The binder covers a largely helical patch on a bacterial nucleotidyltransferase, where aromatic and aliphatic side chains lie among charged residues and adjoining loops. Both the structures and the effects on binding described here are computed rather than measured, and may be mistaken.

The target sequence is: MAYKSRSSPARQRAKPNSPAADELRRRIATDAARIMAEEGVRDFQSAKRKAAARLGLPETRHLPGNNEVDSALQEHLRLFHGGSLIQSVRRLRELAAEAMRFLARFEPRLVGPVLSGTVTPASAIELHLTADTAEEIGFWLQEHSIPYELTDRRLRFGGDRQATFPAYRFTADDVPVELCIFDRLEAREAPLSPVDGKPMKRANLREVENLMSEAAGP

The binder is a nanobody, starting from: QVQLVESGGGVVQPGRSLRLSCAASGFIKRIIIMGWYRQAPGKQRELVARIITFNNLINYADSVKGRFTISRDNSKNTMYLQMNSLKPEDTAVYYCAAVRVLPNGDLYQHWGQGTQVTVSS

Residues are numbered sequentially along each chain, without an antibody numbering scheme. Each candidate makes one substitution in the incumbent, the best design so far, and is compared with it.

The first candidate, F54Y in CDR2, is expected to hurt. The binder's F54 nestles among target residues E98, A99, F102, I146, F170 and A172, whereas the tyrosine variant cannot be placed reliably. This mostly nonpolar pocket may have no room for an added hydroxyl.

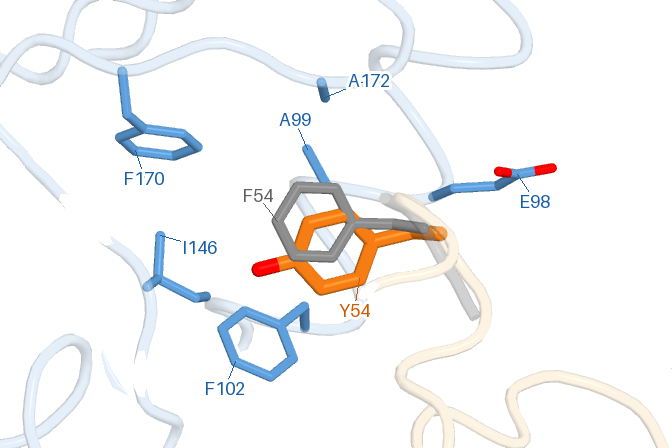
F54Y laid onto the earlier pose, with the old side chain gray, the new one orange and target residues, including F102, I146 and F170, blue. Each close-up shows one of several predicted models, with close polar atoms joined by dashes; a bond that most other predictions lack is treated as absent in the text.

With L107Y in CDR3, the modelled interface improves greatly. Leucine rests against the target's W140. Tyrosine keeps that contact, reaches A104 and R105, and hydrogen-bonds to the target backbone at F102, A104 and R105. A ring with a polar tip seems to suit a site offering both packing surface and accessible backbone. This candidate becomes the incumbent.

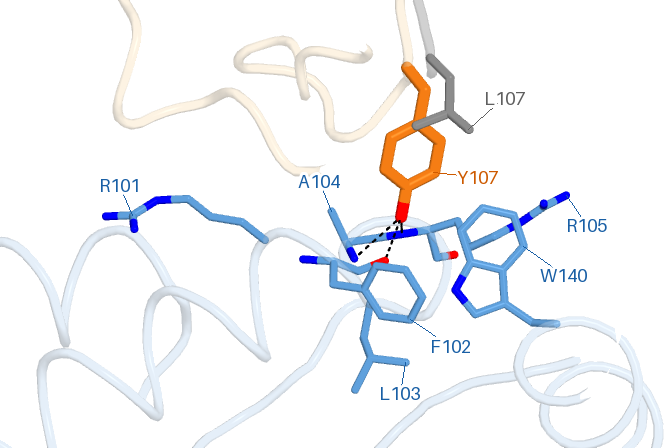
L107Y with target residues F102, A104, R105 and W140.

Tried again alongside Y107, F54Y is predicted to destabilize the complex severely. Phenylalanine's fit in the pocket once more gives way to an uncertain binding arrangement, so the new CDR3 contacts apparently cannot compensate.

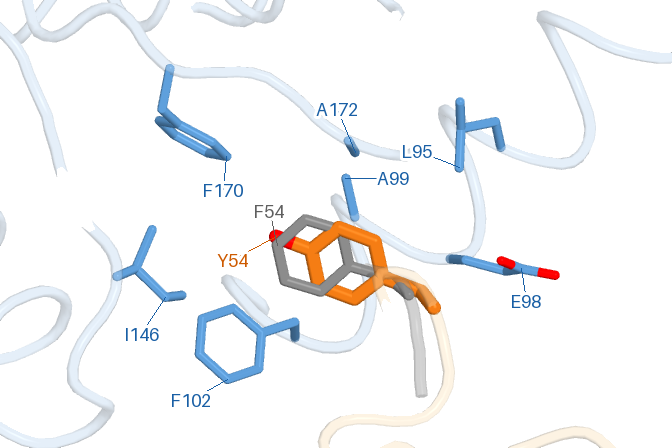
F54Y overlaid on the earlier pose, near target residues L95, F102, I146 and F170.

N59H in CDR2 makes little predicted difference. Asparagine grazes the target's H144 and S145, histidine brushes only S145, and the binder's R50 loses its packing against H144. The incumbent keeps N59.

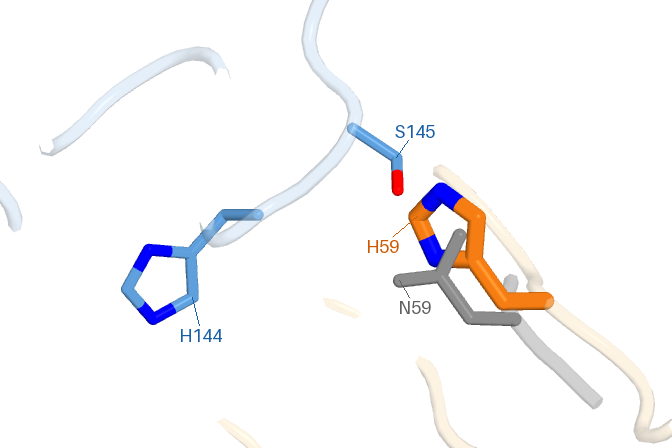
N59H beside target residues H144 and S145.

For N59P, the predicted effect is negative. Proline also just brushes the target's S145, while the binder's L57 gains contact with the target's P147. These contacts do not explain the decline, though proline's constrained backbone may fit poorly here.

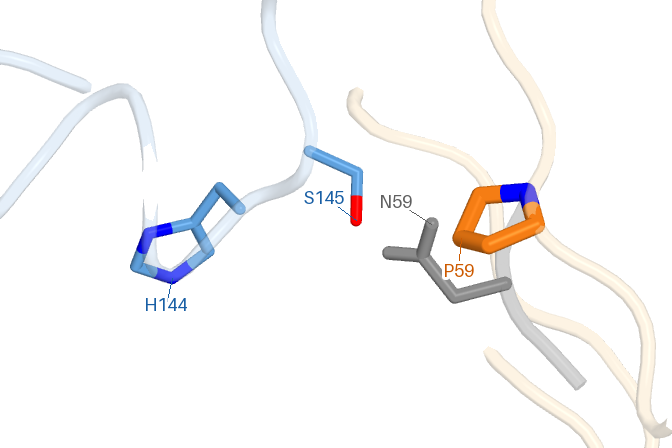
N59P beside target residues H144 and S145.

Back in CDR3, Y107N is expected to hurt. Asparagine only skims the target's R105 and W140, giving up tyrosine's packing and backbone hydrogen bonds. Although it is polar, it is probably too short to reach the same partners.

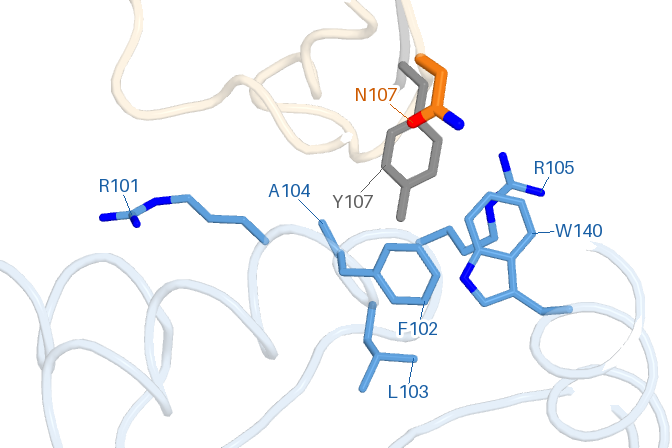
Y107N with target residues F102, A104, R105 and W140.

The modelled interface deteriorates sharply with F54W. Phenylalanine sits against the target's F102, I146 and F170, but the tryptophan variant has no dependable placement. Together with the tyrosine results, this suggests a pocket that cannot accommodate a larger aromatic group.

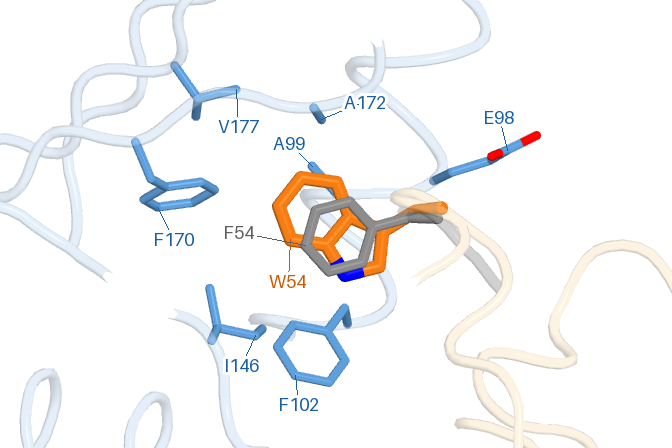
F54W among target residues F102, I146, F170 and V177.

I33P in CDR1 has a strongly negative predicted effect. Isoleucine makes only glancing contact with the target's F102 and H144, yet with proline the binder's position becomes uncertain. Proline lacks a backbone hydrogen-bond donor and may distort the structure supporting the binder's neighboring I32, which lies against the target's R101 and F102.

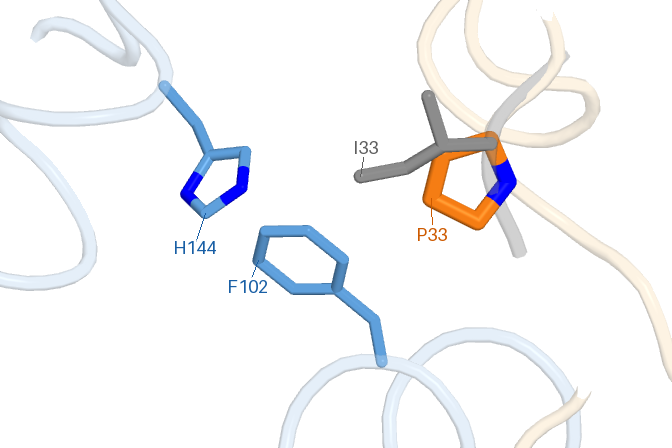
I33P superimposed on the earlier pose, with target residues F102 and H144.

R30D, also in CDR1, is predicted to stabilize the complex. Arginine forms a salt bridge with the target's E209 but sits close to the target's positively charged R101. Aspartate pairs with R101 instead, and relief of the repulsion plausibly outweighs the lost bridge. D30 is carried forward with Y107.

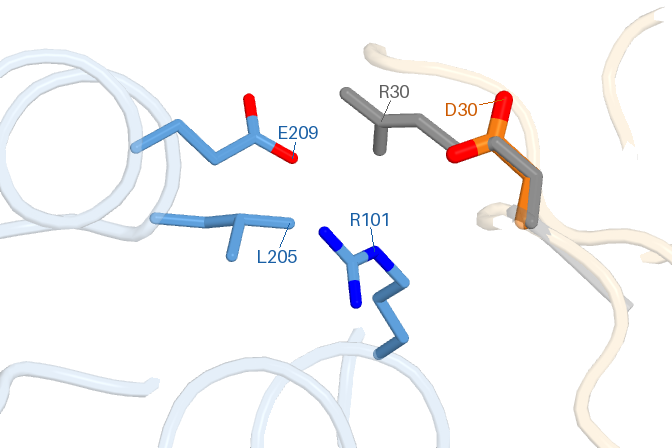
R30D with target residues R101, L205 and E209.

N55P in CDR2 leaves the prediction about level. Proline retains asparagine's contact with the target's A172 and adds I146. Meanwhile the binder's I52 and F54 lose their hold on I146, and F54 picks up the target's L95 and V177. The gains and losses may cancel, and N55 stays.

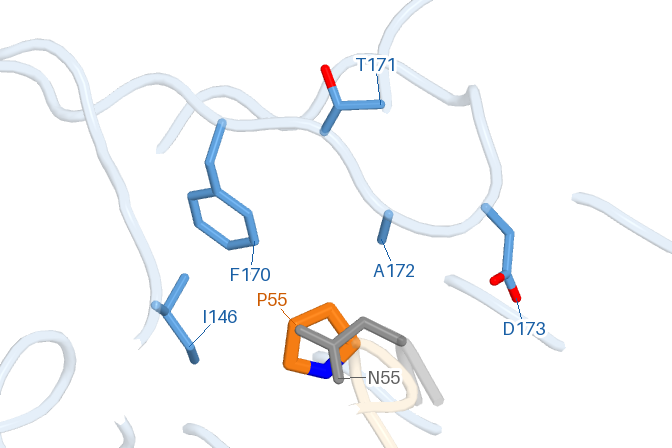
N55P near target residues I146, A172 and D173.

T53I, in the same loop, is expected to help. Threonine and isoleucine both scarcely reach the target's E98, so direct contacts offer no explanation. Isoleucine might steady the loop between the binder's I52 and F54. The new incumbent carries I53 along with D30 and Y107.

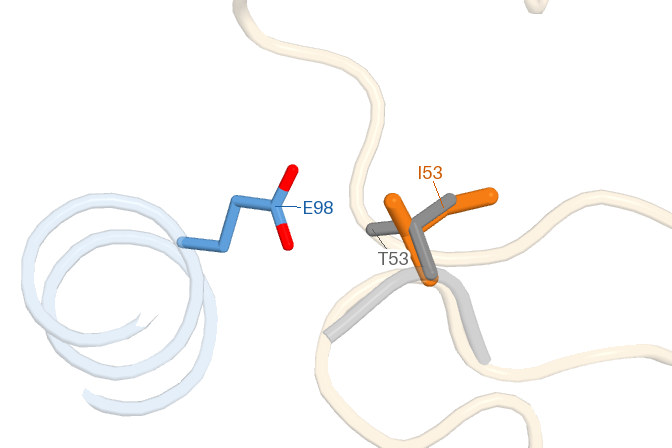
T53I beside target residue E98.

The predicted effect of D30Y is neutral. In the current incumbent, aspartate makes only marginal contact with the target's R101. Tyrosine leans on R101 and hydrogen-bonds to the target's E209, while the binder's V101 gains contact with the target's A104. However, the binder's K29 loses its salt bridge to E209, perhaps offsetting these additions. D30 remains.

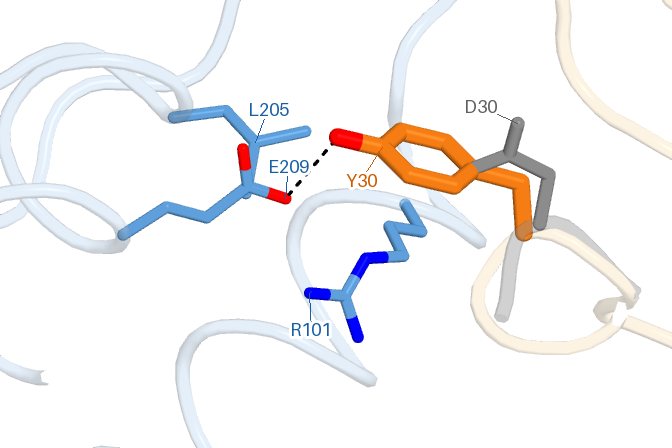
D30Y with target residues R101, L205 and E209.

I52N in CDR2 is predicted to destabilize the complex greatly. Isoleucine presses against the target's F102, H144 and I146, while the asparagine variant yields no trustworthy arrangement. A small polar amide is probably a poor match for this largely hydrophobic surface.

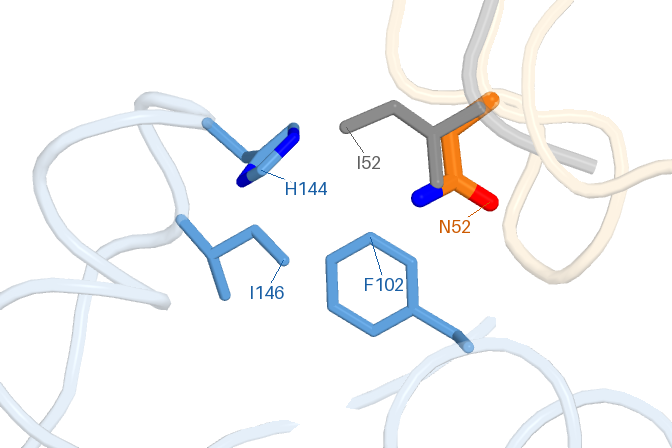
I52N laid onto the earlier pose, with target residues F102, H144 and I146.

With I52T, the modelled interface deteriorates. Threonine keeps contact with the target's F102 but loses H144 and I146, likely because it is branched like isoleucine but shorter. The binder's R50 also stops packing against H144, and a new backbone hydrogen bond between the binder's K29 and the target's R101 does not appear to make up the loss.

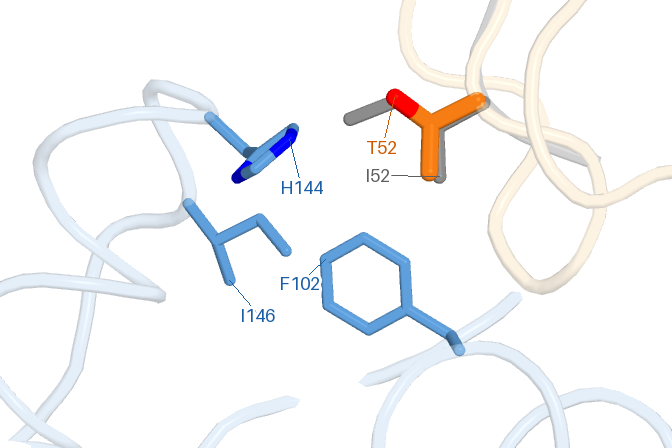
I52T with target residues F102, H144 and I146.

N56G in CDR2 is expected neither to help nor to hurt. Asparagine hydrogen-bonds to the target's D173, whereas glycine has no lasting contact. The bond may be worth little, as is common where water can replace a polar partner. The incumbent is unchanged.

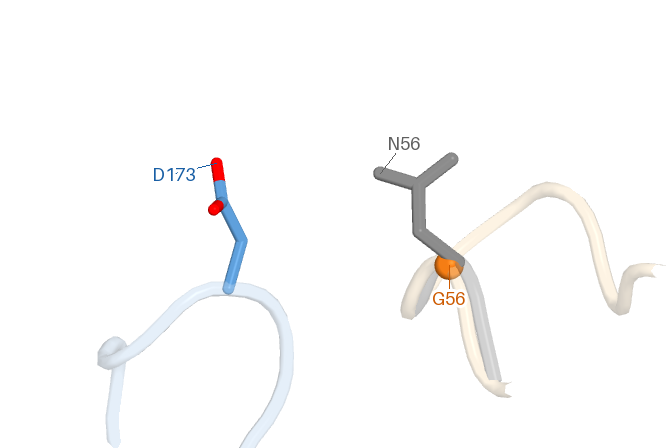
N56G beside target residue D173.

D30Q brings no appreciable predicted change and is not kept. Like aspartate, glutamine only grazes the target's R101. The binder's K29 loses both its unfavorable closeness to R101 and its salt bridge with the target's E209. Since aspartate, tyrosine and glutamine fare alike, the earlier gain at position 30 probably owes more to removing arginine than to adding a negative charge.

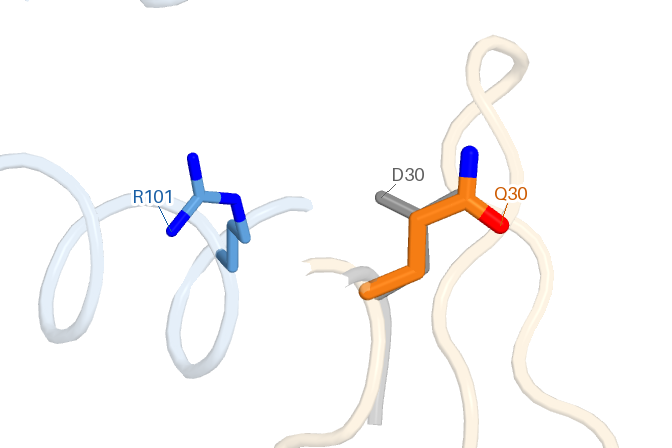
D30Q beside target residue R101.

For I52Q, the predicted effect is negative. Glutamine keeps contact with the target's I146 and hydrogen-bonds to the backbone of H144, and the binder's N56 gains packing against the target's D173. Isoleucine's packing against F102 and H144 is lost, however, suggesting that nonpolar coverage here is worth more than a hydrogen bond.

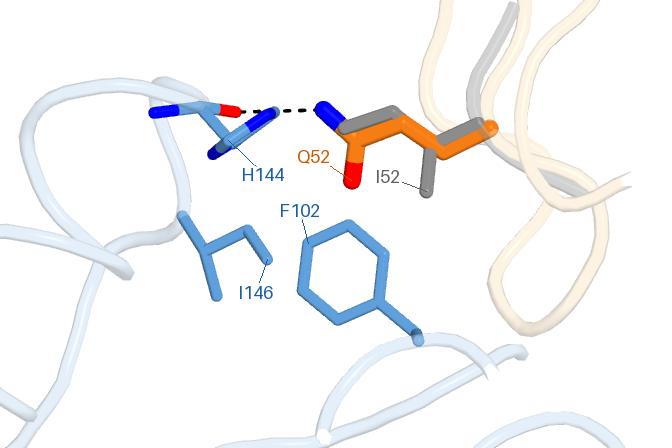
I52Q with target residues F102, H144 and I146.

The best design overall carries R30D+T53I+L107Y. Its interface is modelled with confidence, and it is predicted to bind far better than the starting nanobody.

Its sequence is: QVQLVESGGGVVQPGRSLRLSCAASGFIKDIIIMGWYRQAPGKQRELVARIIIFNNLINYADSVKGRFTISRDNSKNTMYLQMNSLKPEDTAVYYCAAVRVLPNGDYYQHWGQGTQVTVSS

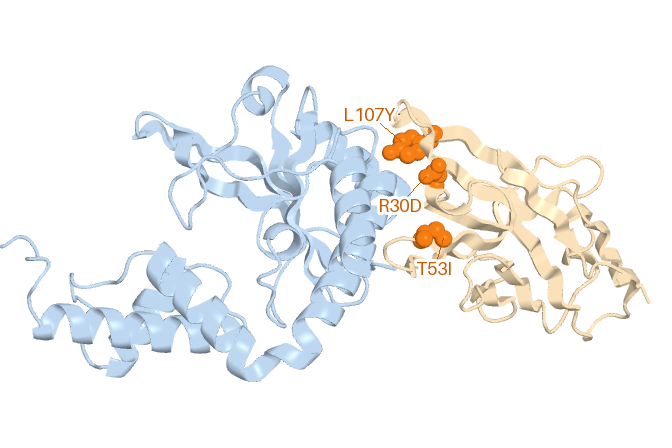
The whole final complex, with the target pale blue, the binder pale orange and the side chains of R30D+T53I+L107Y as orange spheres.

Against this target, the predictions favor a closely fitted hydrophobic center in CDR2, with isoleucine at binder position 52 covering the target's F102, H144 and I146, and phenylalanine at 54 filling the pocket beside the target's F170. In CDR3 they favor tyrosine at 107, which both lies against the target's W140 and reaches the nearby backbone. Isoleucine is preferred to threonine at 53, for unclear reasons. At 30, near the target's R101, an acidic or neutral side chain is preferred to arginine.

Binder positions 55, 56 and 59 tolerate proline, glycine and histidine, respectively, without predicted gain. The predictions advise against polar side chains at 52, larger aromatics at 54, shorter side chains at 107, a positive charge at 30, and proline at 33 or 59.